# Designing a minibinder against a TerB family tellurite resistance protein

How does a small protein cover an oily surface that has charges around its edge? The site on this target, a TerB family tellurite resistance protein from Bacteroidota, is built largely of helices rich in leucine and valine, mixed with acidic, basic and polar side chains. Covering the nonpolar groups is generally favorable, but any polar group shut off from water needs a new partner.

Target sequence: MIRKQLNTLVQLGSVDGLMSEKEVRLVKLLGSVNGMSDEEIDSVIENPEPMEDLTLLSDDQKFEYIYSLVQLMKADGQVFKSEIAYCENVAKVLGYKKSVIGEISSRIYSDPAITADRDKLKEKAQKYLL

Starting binder, a pair of helices: QMTSEEILREAEEAFEHLRRKLDKKIERAEKNGGLTEEDVLRLGYFPIIQAQVFSDLRRKLRKRQ

Predicted starting complex, target first:
């Protein structure tokens, strides 16, 4: 689990070239806190594996992706401008009608401890897959 | 060796730096024909991984008290 998360960080940090020293220190810090050896951490930094092919996500994985995005955007995660529009673009690329975001967002809460009716929400959202 | 507060601060600074880097990539892509569909999906991982990392750090650092 943690190795995959570090791999994602390295891939994002390398998007336009080399990672900064702050980013390298973060990856090393996170690996160490999670019990990875120095050799394992260095392997991820120096030889990152390709990120997963997101076009191969299952329907369940696609739902988890948009659910997590909506939940985080409601929790005040202003990473990109126009948060609702960004969530709609992600849904569209995953194969949903973009109106799925409007249909499900009222039932997604920023508090991850609120899990009521997630399976029902997934069934509803999956009806918006084209 | 680092305190819990120092670890969280390092993580916050690193994620802020990464966010600025990703914002610049988006700005450049908009001038050059826009982001690819793959880029849209991959960049969407940033808020997810940020939340996962901080959740994991806070949980683990609490146990180390």
């Amino acid at each position: 689990m943690i190795r995959k998360q570090l791999n994602t960080l390295v891939q994002l940090g390398s998007v336009d070239g080399l990672m900064s020293e702050k980013e390298v220190r973060l990856v090393k810090l996170l690996g160490s806190v999670n019990g990875m050896s120095d050799e394992e951490i260095d392997s991820v930094i120096e030889n990152p594996e390709p990120m997963e092919d997101l076009t191969l996500l299952s329907d369940d994985q696609k739902f988890e992706y948009i659910y997590s995005l909506v939940q985080l955007m409601k929790a005040d995660g202003q990473v990109f401008k126009s948060e609702i529009a960004y969530c709609e673009n992600v849904a569209k690329v995953l194969g949903y009608k973009k109106s799925v975001i409007g249909e499900i967002s009222s039932r997604i809460y920023s508090d991850p401890a609120i899990t009521a009716d997630r399976d029902k929400l997934k069934e509803k959202a999956q009806k918006y897959l084209l | 060796q680092m305190t819990s507060e120092e670890i969280l601060r390092e993580a916050e600074e690193a994620f802020e730096h990464l966010r600025r880097k990703l914002d610049k990539k988006i700005e450049r892509a908009e001038k050059n024909g826009g982001l690819t569909e793959e880029d849209v999906l991959r960049l969407g991982y940033f808020p997810i991984i940020q939340a996962q990392v901080f959740s994991d750090l806070r949980r683990k650092l609490r146990k180390r008290q």

All structures and outcomes here are computed rather than measured, with a model scoring each interface. Each mutant is made from, and compared with, the template, meaning the best design so far. Target residues are always marked as such, and all others belong to the binder.

1. What does H17S/L41Q do, given that H17 hydrogen-bonds to target S20 and L41 lies against target L54, V93 and L94? The mutant ranks about level with the template, which is kept. S17 hydrogen-bonds to target E23, Q41 only grazes the surface, and Y45 gains a hydrogen bond to the backbone of target E52. The new polar contacts may offset the lost packing.

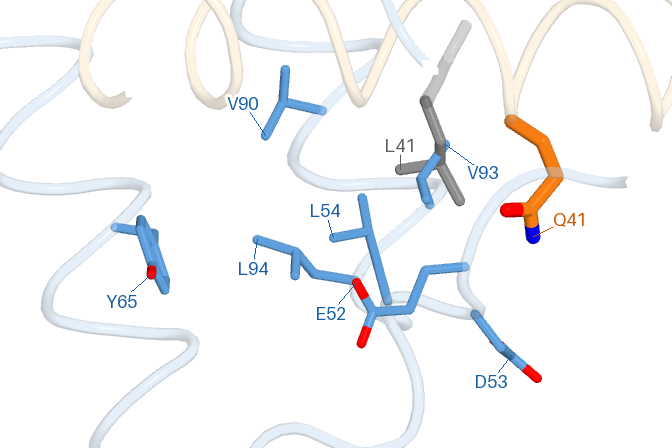
L41Q near target L54, V93 and L94, with the old side chain gray, the new one orange and target residues blue. Throughout, dashed lines are the polar contacts of just the one model drawn; the description keeps to bonds found in a majority of the models.

2. L22 rests on target V15, while D23 and L43 lightly brush the region around target F80. How does L22F/D23G/L43Q fare? It ranks far lower and is dropped. The model cannot place this binder reliably, so contacts offer no explanation, though glycine may weaken the first helix and phenylalanine may be too bulky.

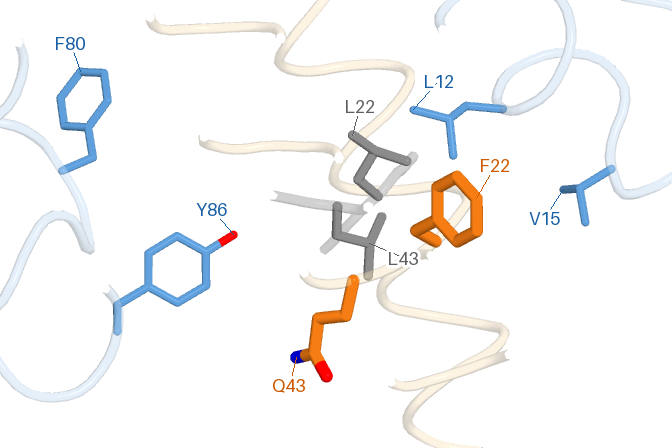
L22F and L43Q with target L12, V15, F80 and Y86.

3. What follows from Y45A/F46E, where Y45 covers target T8, M51 and L54, and F46 meets target L12 and V79? The result is inferior by the score. A45 has only a backbone hydrogen bond to target Y65, and E46 sits against target L12. Lost aromatic surface and a charge beside a leucine are both plausible costs.

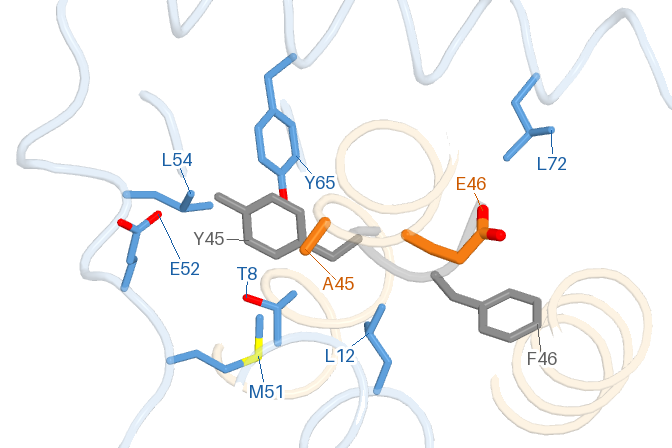
Y45A and F46E with target T8, L12, M51, L54 and Y65.

4. E10 forms a salt bridge with target R25, I26 touches target F80, and R42 touches target M51. Does the chemically conservative set E10D/I26L/R42K matter? It ranks lower than the template. K42 keeps target M51 and adds target L12, but D10 scarcely reaches its partner and L26 has no lasting contact. Preserving charge or oiliness is probably insufficient when length and shape change.

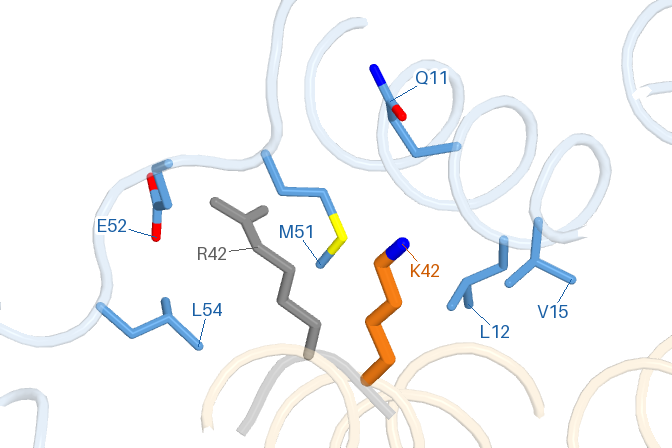
R42K beside target Q11, L12, V15 and M51.

5. How about D23A/R28A/K60E, which changes two residues at the fringe of the interface and a lysine lying on target V33 and N34? By the score, this mutant is inferior. Neither alanine holds a contact, E60 keeps the lysine's neighbors, and D56 switches its hydrogen bond from target N34 to target Q5. These small shifts do not single out a cause.

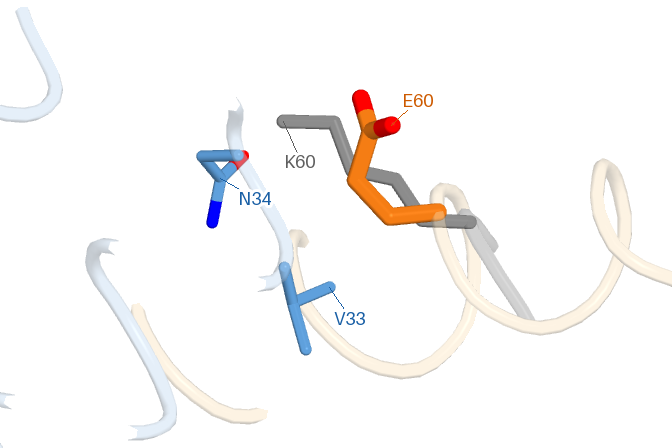
K60E next to target V33 and N34.

6. Along the second helix, L41 meets target L54, V93 and L94, I48 meets target Y65, S68 and L69, and L57 meets target L30. Where does L41G/I48T/L57G rank? Far lower, and with no trustworthy bound structure. The likely reason is that nonpolar surface disappears all along the helix while the glycines loosen it.

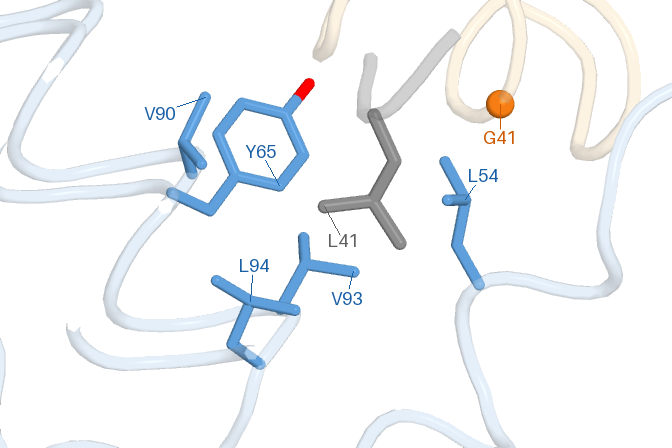
L41G overlaid on the template's pose, with target L54, Y65, V93 and L94.

7. V40 sits against target N89, V90 and V93, Q50 has no regular partner, and K60 lies on target V33 and N34. What comes of V40E/Q50H/K60E? It ranks higher and becomes the template. E40 forms a salt bridge with target K92, H50 remains free, and E60 touches target N34. Y45 also gains a hydrogen bond to the backbone of target E52. The new charge pair is an appealing explanation, but its effect is not isolated.

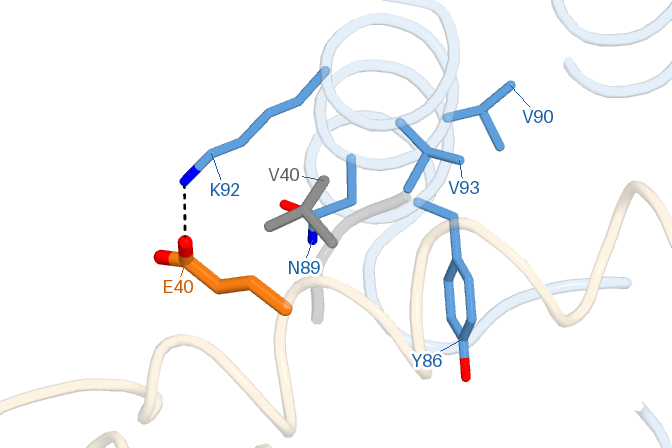
V40E among target N89, V90, K92 and V93.

8. In this template, L43 contacts target Y86 and N89, G44 skims target V90 and V93, and Y45 covers the patch around target M51. What is the effect of L43I/G44A/Y45A? The mutant is inferior by the score and is set aside. A44 settles against both valines, but I43 loses target N89 and A45 hardly reaches the tyrosine's patch. Those losses probably outweigh the added packing.

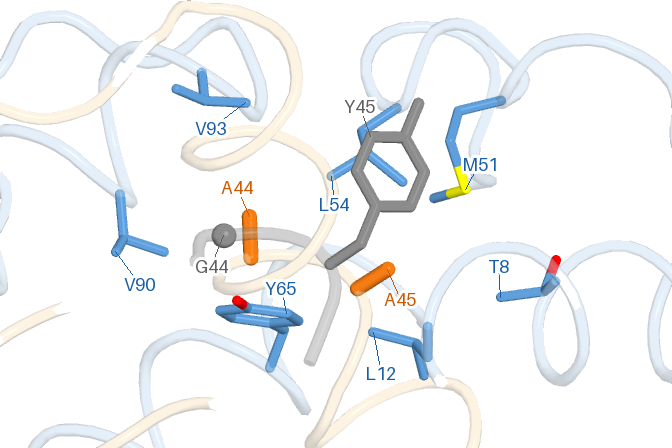
Y45A and G44A with target T8, M51, L54, V90 and V93.

9. How does I7L/L43V/P47Y compare, when I7 touches target L29, L43 touches target Y86 and N89, and P47 nestles among target L69, Y86 and V90? It ranks far below the template. L7 keeps its contact, V43 disengages, and Y47 loses target L69. Although proline usually suits a helix poorly, its compact shape may fit here better than a large ring. Shortening residue 43 could also contribute.

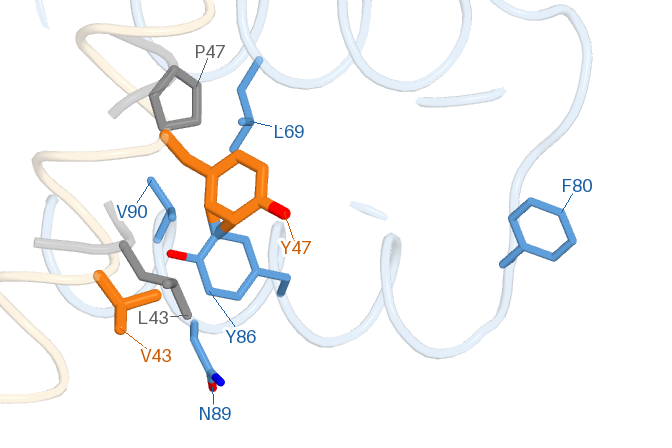
P47Y and L43V with target L69, Y86, N89 and V90.

10. L18 leans on target L12, and G44 makes only glancing contact with target N89, V90 and V93. What happens with L18I/G44A? This pair is superior by the score and is carried forward. I18 reaches target L12, G13 and E23, while A44 touches target V93 and makes a backbone hydrogen bond to target Y65. Isoleucine may fill its space better, and alanine may steady the helix. Mutant 8 shows, however, that G44A does not guarantee a gain.

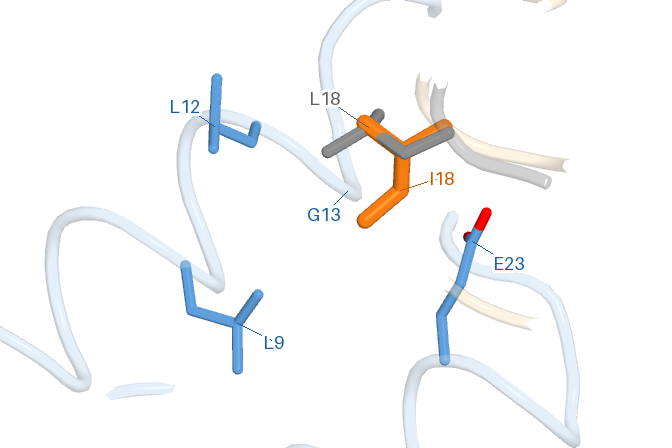
L18I with target L9, L12, G13 and E23.

11. H17 now hydrogen-bonds to target E23, L41 rests on target M51 and L54, and R62 has no stable contact. Where does H17S/L41Q/R62A land? It ranks lower, even though S17 keeps the hydrogen bond and Q41 makes others to target D53 and the backbone of target L54. Since H17S/L41Q is neutral in mutant 1, either R62A or the changed template may account for the difference. R42 also loses a hydrogen bond to target Q11.

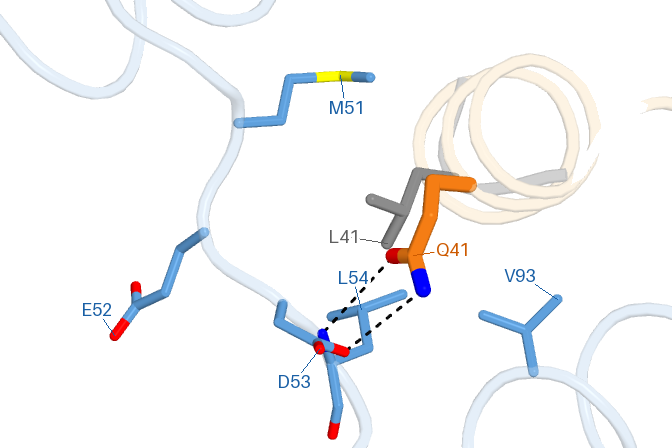
L41Q beside target M51, E52, D53 and L54.

12. What does H17R/E40V/Y45S bring, with H17 bonded to target E23, E40 paired with target K92, and Y45 spread over target T8, M51 and L54? By the score it is far inferior. R17 bonds to target S20 instead, V40 trades the salt bridge for target V90 and V93, and S45 makes only faint contact. Losing the ring and the charge pair together probably contributes to the large drop.

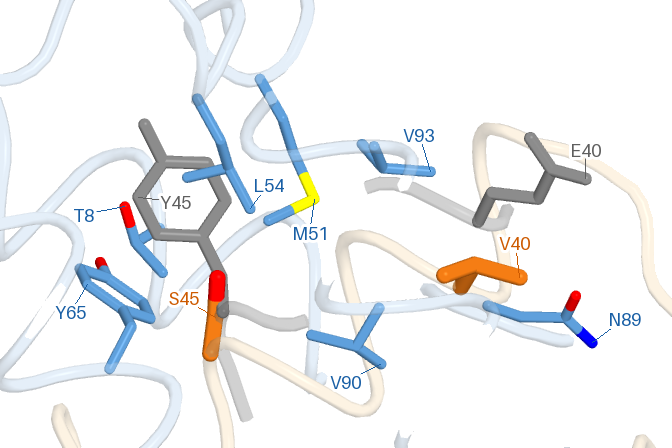
Y45S and E40V with target T8, M51, L54, V90 and V93.

13. H17 bonds to target E23, I18 fits against target L12, G13 and E23, and I48 touches target Y65. How is H17F/I18V/I48L ranked? Lower than the template. F17 stays in contact but cannot make the hydrogen bond, V18 no longer reaches target G13, and L48 slips away from target Y65. Several small losses of fit may be adding up.

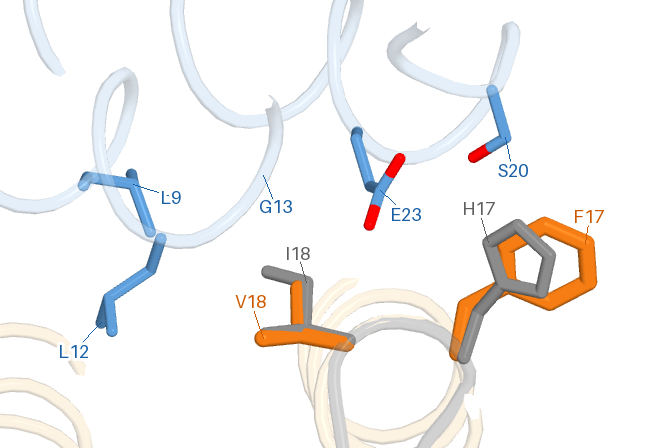
I18V and H17F with target L12, G13, S20 and E23.

14. L41 and Y45 both lie on target M51 and L54. What if they change together, as L41Q/Y45A? The mutant ranks far lower. Neither replacement does more than brush the target, and the hydrogen bonds from residue 45 to target E52 and from R42 to target Q11 vanish. The two original side chains seem to share the job of covering this patch.

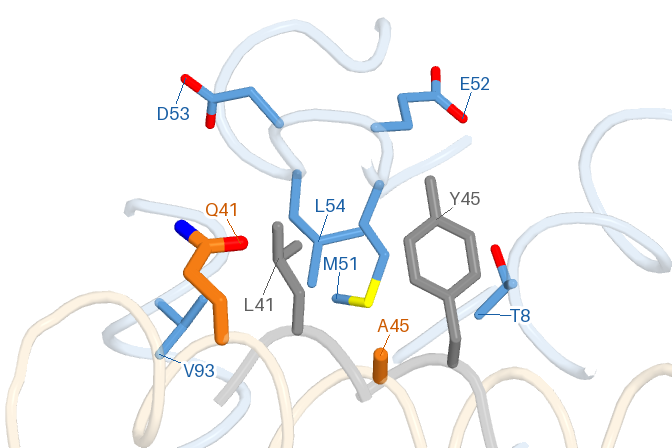
Y45A and L41Q with target T8, M51, E52 and L54.

15. And what of L41Q/I49A, which pairs the same leucine mutation with a change to I49, a neighbor of target T8, L9 and L12? It is inferior by the score. Q41 and A49 both make only marginal contact, which suggests that nonpolar target surface is left poorly covered. The cost cannot be divided between them.

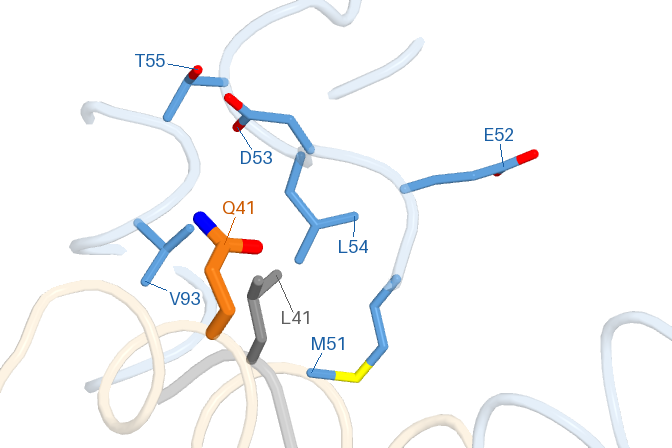
L41Q near target M51, D53, L54 and V93.

16. With Y45 on target T8, M51 and L54, and I49 on target T8, L9 and L12, how does Y45A/I49L perform? This mutant ranks lower. L49 retains the isoleucine's partners and adds target Q5, whereas A45 gives up most of the tyrosine's packing and its hydrogen bond. The missing ring is the likelier cause.

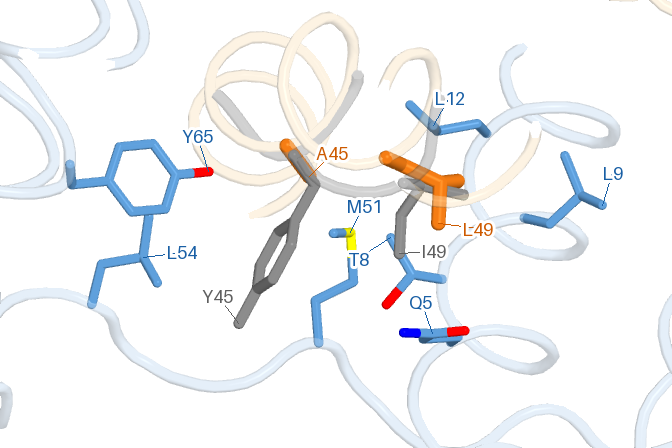
I49L and Y45A with target Q5, T8, L9, L12, M51 and L54.

17. A11 grazes target L26, I49 contacts target T8, L9 and L12, and V53 touches target L30. What does A11G/I49M/V53S yield? A design that ranks higher, so all three mutations are kept. M49 spans target Q5, T8 and L12, while G11 and S53 keep their predecessors' neighbors. Elsewhere, P47 and I48 gain target V90, and K25 bonds to the backbone of target V15. A flexible methionine and two smaller residues may together let the helices settle more snugly.

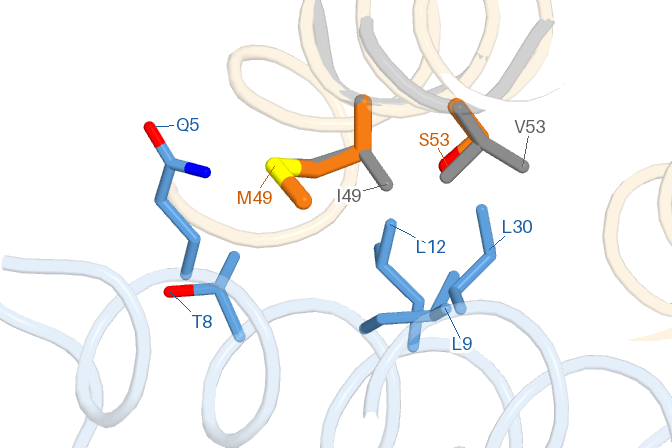
I49M and V53S with target Q5, T8, L12 and L30, the earlier binder overlaid on the mutant's pose.

Mutant 17 is the best design overall. It carries A11G/L18I/V40E/G44A/I49M/Q50H/V53S/K60E, ranks far higher than the start, and has a confidently predicted interface.

Final sequence: QMTSEEILREGEEAFEHIRRKLDKKIERAEKNGGLTEEDELRLAYFPIMHAQSFSDLRRELRKRQ

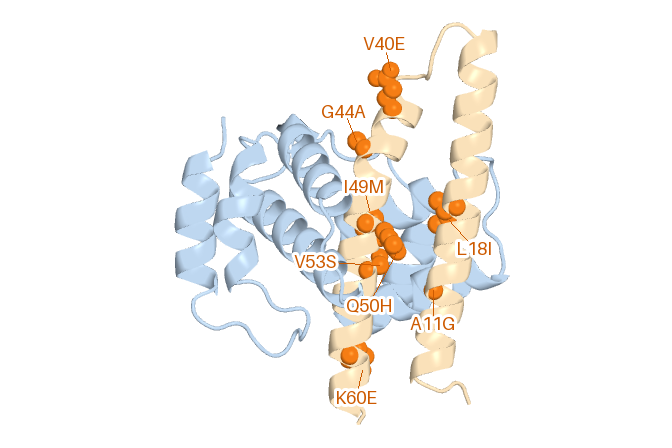
The whole final complex, with the target pale blue, the binder pale orange and side chains that differ from the start as orange spheres.

What, then, does this target want? The predictions favor a nonpolar core supplied mainly by the second helix. The most consistent evidence is for tyrosine at 45, whose ring covers target T8, M51 and L54 and whose hydroxyl can bond to the backbone of target E52. Every mutant that replaces it ranks lower, although none changes it alone. Leucine at 41 shares that patch, with glutamine tolerated only in one setting. Around them, the favored design has compact residues at 44 and 47, isoleucine at 48, and methionine at 49 against target Q5, T8 and L12. The first helix extends this surface with F15 and I18.

At the rim, the predictions favor polar side chains long enough to reach their partners: E10 to target R25, E13 to target K22, H17 to target E23, K21 to target D16 and E23, R42 to target Q11, and R62 to target D111. Glutamate at 40 arrives with a gain and a bridge to target K92, though that bridge is not among the final contacts.

The changes to avoid, by these predictions, are shrinking residue 45, stripping several large nonpolar side chains at once, and probably placing a charge at 46 or a large ring at 47. Smaller residues are accepted at 11 and 53. Because mutations always come in groups here, each single-position preference remains an inference.